The surface we are looking at belongs to a cupin from Xanthomonas. The binder covers a patch of strands and loops, dotted with aromatic and charged side chains, along with the target's C-terminal tail.

Here is the target: MSGAPRVLRARAFTGSRAWEALPVALLDGIGVRIHWTDQPYVWHVNDGQEVFVVLDGQVQMRWRVHGVEQAALLQAGDLFHAPEGTEHVAHPQGPARVLVVERDGSP

We start from this helical, 75-residue minibinder: MLTFEEMVRRLVRRFRRGLASMSRDELRDFLEMQAGRPPGYSPESRALHNFFASLVRDDELLERFIDEIREELAR

The predicted pose of the binder on its target:
Amino acid sequence: MSGAPRVLRARAFTGSRAWEALPVALLDGIGVRIHWTDQPYVWHVNDGQEVFVVLDGQVQMRWRVHGVEQAALLQAGDLFHAPEGTEHVAHPQGPARVLVVERDGSP
Amino acid sequence: MLTFEEMVRRLVRRFRRGLASMSRDELRDFLEMQAGRPPGYSPESRALHNFFASLVRDDELLERFIDEIREELAR
Repeated sequence: MSGAPRVLRARAFTGSRAWEALPVALLDGIGVRIHWTDQPYVWHVNDGQEVFVVLDGQVQMRWRVHGVEQAALLQAGDLFHAPEGTEHVAHPQGPARVLVVERDGSP
Repeated sequence: MLTFEEMVRRLVRRFRRGLASMSRDELRDFLEMQAGRPPGYSPESRALHNFFASLVRDDELLERFIDEIREELAR
């Protein structure tokens, strides 16, 4: 039965490669997953909303507003909300674990 | 679920800036990374995973996909 309750210990999750994902749940089309990473992702544009939560470590988030790059350092417990159309990229500062909430199947 | 051409357009729409700055080798590595991510729970996410997994297992298909991404970036 794939529906049994479970405890996930994010700080114990270490991927074999950057951005390795641990799927957590599907909530009416919205995917919830944990990533482990120590490498930057790729500049991309959301085609829906995203919530990005730092669970462990630190992440510098970079995003653009009208072509101007912004940046903020996110500590564990901080989150970034990306409305649809937000161009952004995450830069972990050493190993990090993050929770990503967005439409399931987003690359 | 998506045609070859539709997937190229969706990736370019989503990753234009990132993809435009990549060498061919970096683009290959990017596609390998996508294929290495486990699927989510939905049939759509499984289909997406299977698409990338099939792509990276066939060198000819992978190279054609990269060519098409580059063509789309140039439009």

All the structures and binding effects you will see are computed, not measured. Mutations are always in the binder, and the partners a binder residue touches are always in the target.

## Mutant 1

We begin in helix 1 with R14Y, F15M and R17M. Arg14 and Phe15 both rest against His44 and Pro107, while the binder's Arg17 forms a salt bridge with Glu87. Computed binding goes down sharply. Met15 keeps the same partners, but Tyr14 loses the hydrogen bond to Pro107 and Met17 cannot form the bridge. Either loss could contribute.

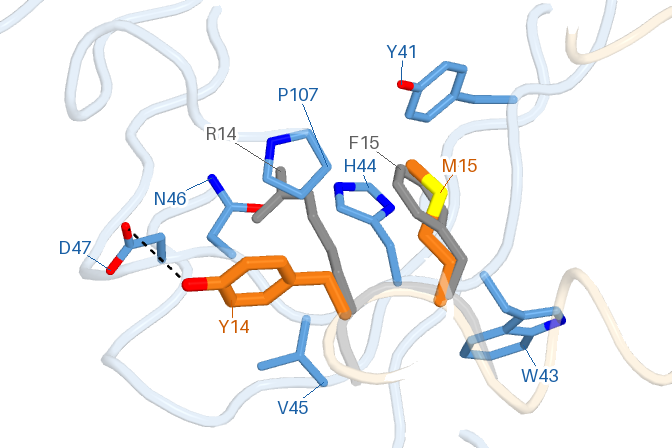
R14Y and F15M near target His44 and Pro107, with old side chains gray, new ones orange and target residues blue. Only one of the repeated predictions is pictured each time, with dashes for its possible hydrogen bonds; the text counts only contacts that most of the models share.

## Mutant 2

Back on the starting design, take R17K and P39D. Besides bridging to Glu87, binder Arg17 lies against Trp43 and Arg64; Pro39 only grazes Pro23. This pair is expected to hurt. Lys17 keeps the bridge but loses the packing, and Asp39 finds no steady partner. Charge alone may not be enough at position 17.

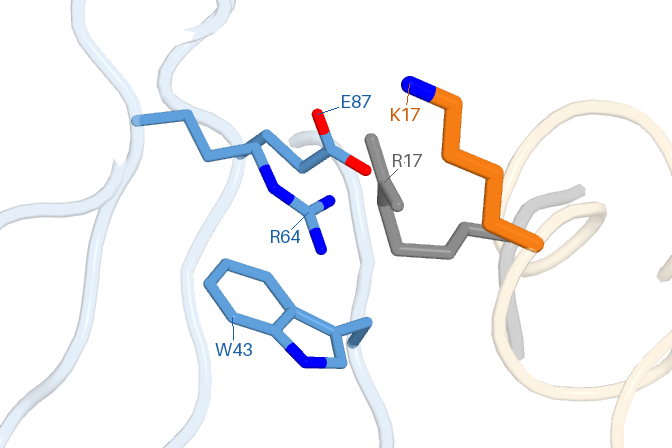
R17K beside target Trp43, Arg64 and Glu87.

## Mutant 3

Next come F15W and, in helix 2, F30N and R37A. Both phenylalanines touch Val42, and Arg37 hydrogen-bonds to target Tyr41. The mutations are predicted to destabilize the complex severely. No reliable pose emerges, so contacts cannot tell us why.

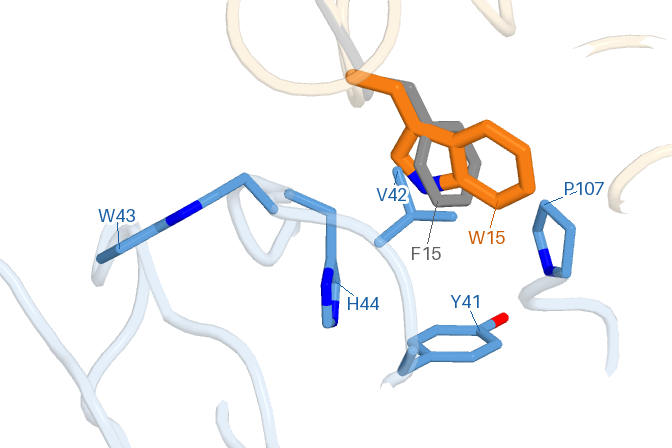
F15W with target Tyr41, Val42 and His44.

## Mutant 4

Now consider R14K, Y41D and S45R. Arg14 holds Pro107, the binder's loop residue Tyr41 lies along Pro23 through Leu26, and Ser45 in helix 3 hydrogen-bonds to Asp104. Computed binding goes down. Lys14 keeps arginine's contacts and adds Asn46, but Asp41 has no lasting contact, and Arg45 trades Asp104 for the Ser106 backbone. The latter two look the likelier causes.

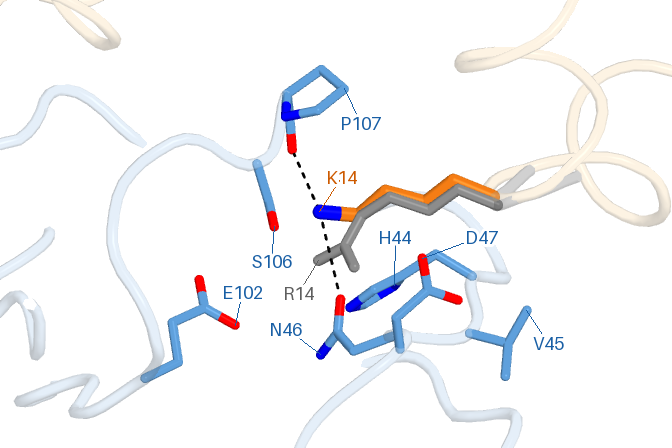
R14K among target His44, Asn46 and Pro107.

## Mutant 5

P39I and Y41E both sit in the loop after helix 2. Pro39 hardly reaches the target, whereas binder Tyr41 covers a strand and hydrogen-bonds to its backbone. Computed binding goes up, and this becomes the best design so far. Glu41 gives up the strand, but Ile39 settles against Arg33, Gly105 and Ser106, and Leu48 gains Pro107. Closer packing around the tail plausibly outweighs the loss.

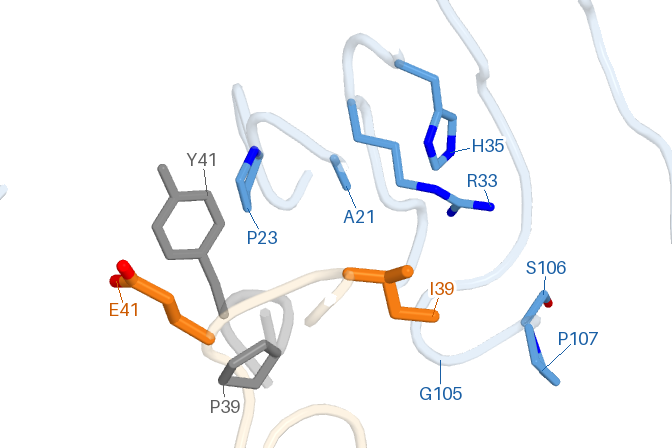
Y41E and P39I near target Pro23, Arg33 and Ser106.

## Mutant 6

Carrying those two forward, we add R14K and S45R. Arg14 touches His44, Ser106 and Pro107, and Ser45 bonds to Asp104. The combination is predicted to destabilize the complex. Lys14 again reaches Asn46, while Arg45 leans on Asp104 without bonding to it, and Phe15 slips off Pro107. Those losses may be responsible.

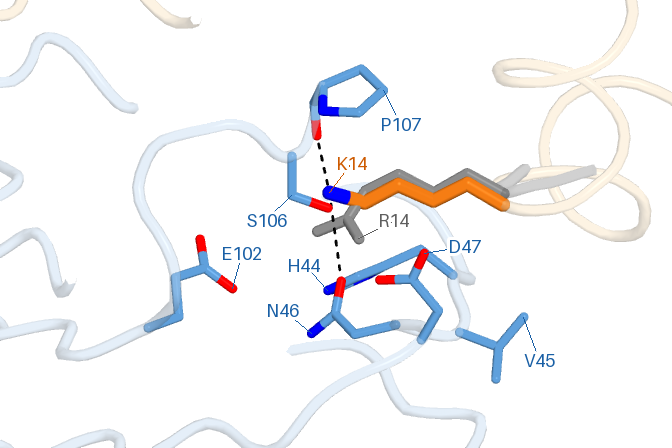
R14K beside target Asn46, Ser106 and Pro107.

## Mutant 7

What about R14L, F30G and Q34N? Arg14 grips the tail, Phe30 touches Val42, and Gln34 hydrogen-bonds to target Tyr41. These are expected to hurt badly. The pose is too uncertain to interpret, though glycine could weaken helix 2.

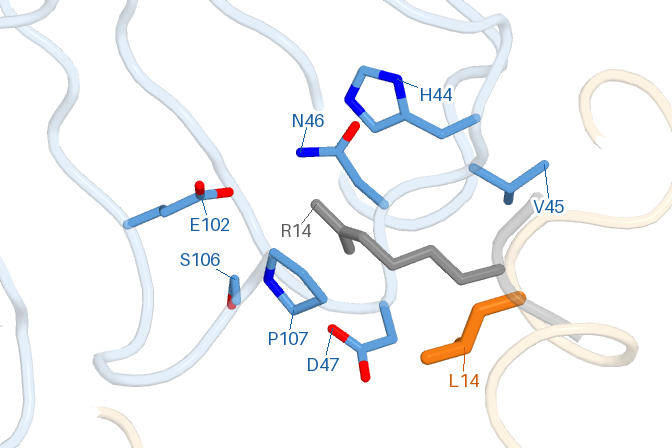
R14L laid onto the earlier design's pose, near target His44 and Pro107.

## Mutant 8

Here we combine R14K, F15Y and I39K. Arg14 and Phe15 share His44 and Pro107, and Ile39 sits against Arg33 and the tail. The trio is predicted to stabilize the complex, so we keep all three.

Tyr15 preserves the ring's packing and adds hydrogen bonds to target Tyr41 and the Pro107 backbone. Lys39 bonds to that backbone too, and Lys14 adds bonds to Asn46 and Ser106. The exposed oxygens at the chain's end probably welcome these donors, although no single mutation can take the credit.

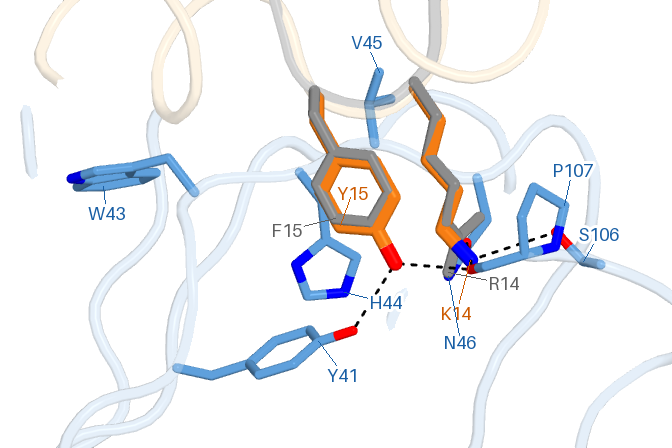
R14K and F15Y with target Tyr41, Asn46 and Pro107.

## Mutant 9

From there, we try Y15W and K39L, replacing two residues that hydrogen-bond to Pro107. Computed binding goes down steeply. Trp15 still packs but leaves target Tyr41, and Leu39 merely brushes Pro23. Both bonds to Pro107 vanish, supporting the idea that polar contacts matter here.

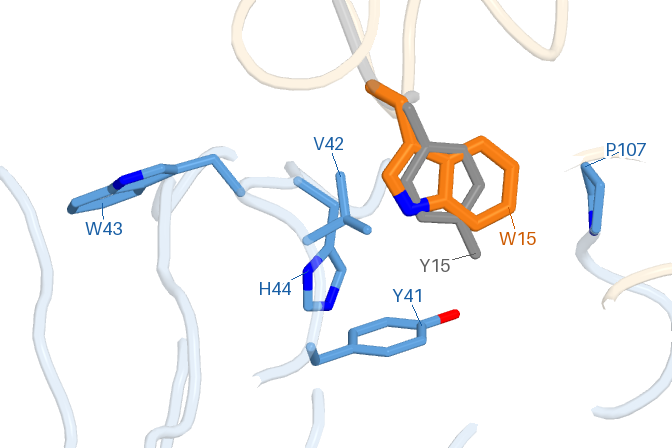
Y15W beside target Tyr41, His44 and Pro107.

## Mutant 10

The next set is K14S, M22F and S45H. Lys14 spans His44, Asn46 and the tail, Met22 touches Val42, and Ser45 bonds to Asp104. Together they are expected to hurt greatly. Phe22 and His45 keep those partners, but Ser14 retains only a backbone bond to Val45. Serine is probably too short.

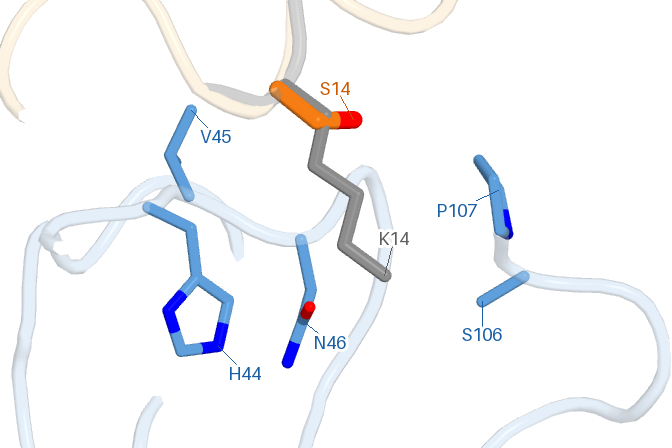
K14S near target His44, Val45 and Pro107.

## Mutant 11

With R17L and L48E, we alter the arginine bridging to Glu87 and the leucine covering Gly105 through Pro107. The pair is predicted to destabilize the complex strongly. Leu17 scarcely reaches Trp43 or Glu87, and Glu48 keeps only Pro107. Losing the bridge and placing an acid near the acidic tail could both be costly.

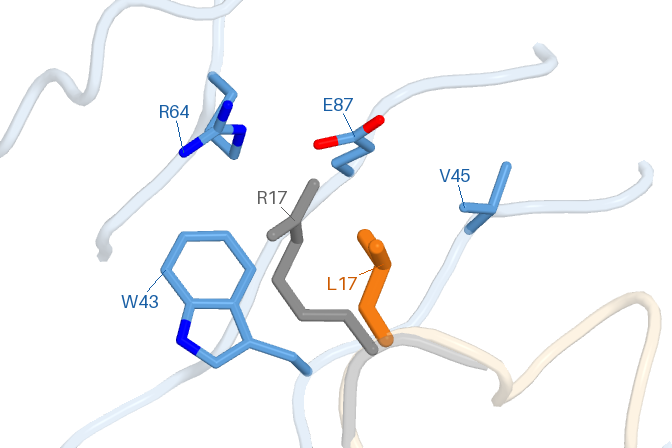
R17L with target Trp43, Arg64 and Glu87.

## Mutant 12

Now take Q34M, P38S and E41F. All three old residues only skim the target: Gln34 at Tyr41 and Pro107, Pro38 at Ala21 and Pro23, and Glu41 at Met1. These mutations are expected to help, and they join the best design so far.

Met34 rests on Pro107 and Phe41 covers Pro23, Val24 and Ala25, while Ser38 makes little contact. Met7 and Arg10 also close in on Pro107. Burying more nonpolar surface is the likely benefit.

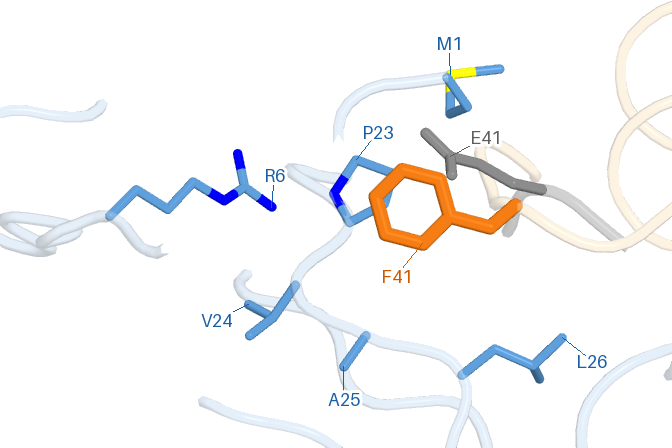
E41F beside target Pro23, Val24 and Ala25.

## Mutant 13

On that background come G36L, S45D and L48F. Gly36 pairs backbones with Ala21, Ser45 bonds to Arg33 and Asp104, and Leu48 covers the tail. Computed binding goes down. Leu36 and Phe48 keep the old contacts, while Asp45 bridges to Arg33 but sits near Asp104. Repulsion may contribute, as may Lys14 and Phe52 no longer packing against Pro107.

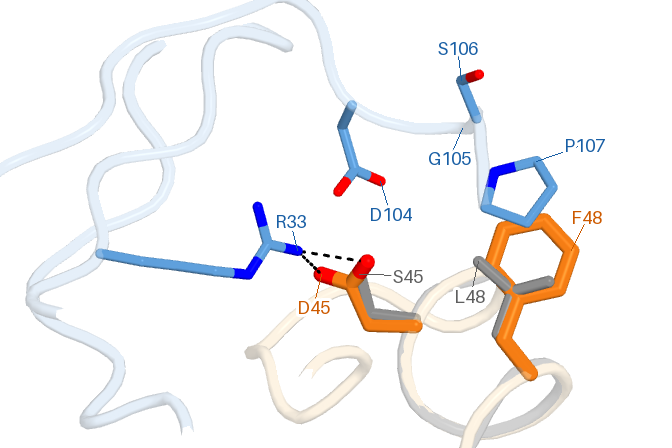
L48F and S45D near target Arg33, Asp104 and Pro107.

## Mutant 14

We turn to Y15V, G18Y and E32Y. Tyr15 links target Tyr41 with Pro107, Gly18 grazes Val42 and Trp43, and Glu32 bridges to the target's Arg17. Computed binding goes far down. Val15 reaches only His44, Tyr18 touches Val42, and Tyr32 packs without the bridge. The missing ring and charge pair are both plausible causes.

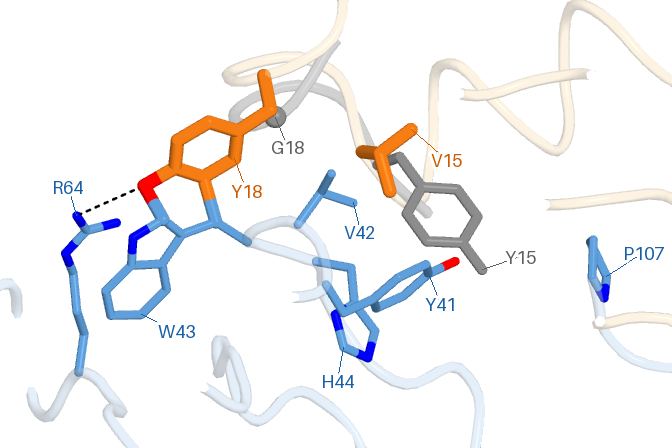
Y15V and G18Y with target Tyr41, Val42 and His44.

## Mutant 15

Consider E32W, R37Y and F41W. Glu32 pairs with target Arg17, Arg37 bridges to Glu102 and bonds to the tail, and Phe41 covers Pro23 through Ala25. This set is predicted to destabilize the complex. Trp32 and Tyr37 still pack but form no salt bridges, and Trp41 shifts to Arg6 and Pro23. Aromatic bulk seems a poor substitute for those charges.

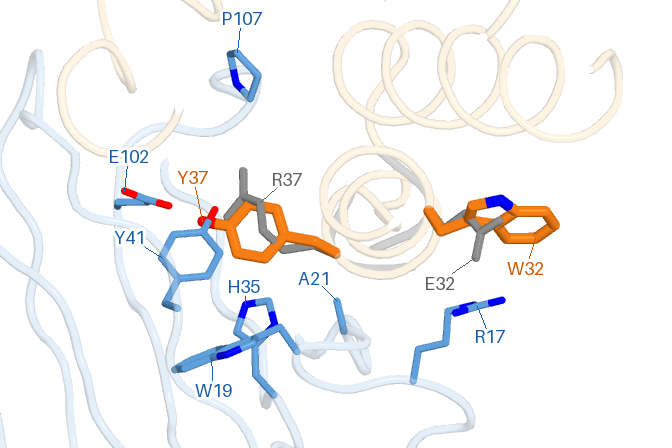
R37Y and E32W near target Arg17, Tyr41 and Glu102.

## Mutant 16

Here the mutations are Y15V, M33V and R37N. All three old residues touch target Tyr41, and Tyr15 and Arg37 also bond to Pro107. They are expected to hurt considerably. Val33 keeps its partners and Asn37 still bonds to target Tyr41, but Val15 and Asn37 both lose the tail, and the Glu102 bridge disappears. The shorter side chains apparently lack the reach.

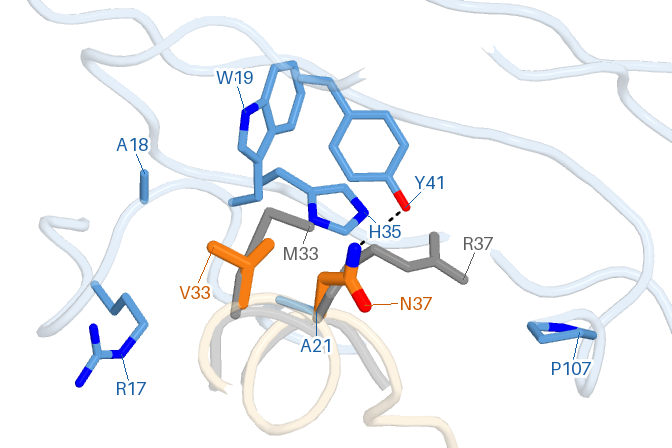
R37N and M33V beside target Trp19, Tyr41 and Pro107.

## What this target wants

The best design overall is mutant 12, with computed binding far above where we began: MLTFEEMVRRLVRKYRRGLASMSRDELRDFLEMMAGRSKGFSPESRALHNFFASLVRDDELLERFIDEIREELAR

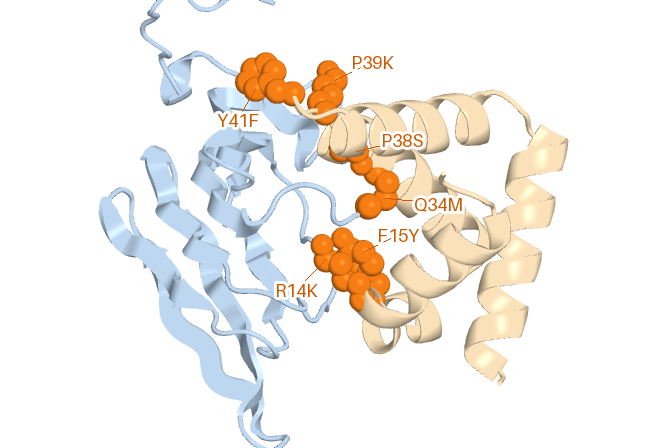
The final complex, with the target pale blue, the binder pale orange and side chains that differ from the start as orange spheres.

The predictions favor surrounding the target's terminal Pro107. The binder's Lys14, Tyr15 and Arg37 supply hydrogen bonds, while Met7, Leu11, Met34, Leu48 and Phe52 provide nonpolar cover. Binder position 14 seems to need a long donor, and position 15 a ring, with tyrosine's hydroxyl suiting the site.

Around that center, the models favor arginines at binder positions 17 and 37, facing Glu87 and Glu102, and glutamate at 32, facing target Arg17. They also favor phenylalanine at binder position 41 for the nonpolar strand, and a small, neutral serine at 45 between Arg33 and Asp104.

In the binder, they argue against short side chains at 14, 15 or 37, tryptophan at 15, charge at 45 or 48, and giving up those three salt bridges. Because every mutant changes several residues, each of these preferences remains an inference.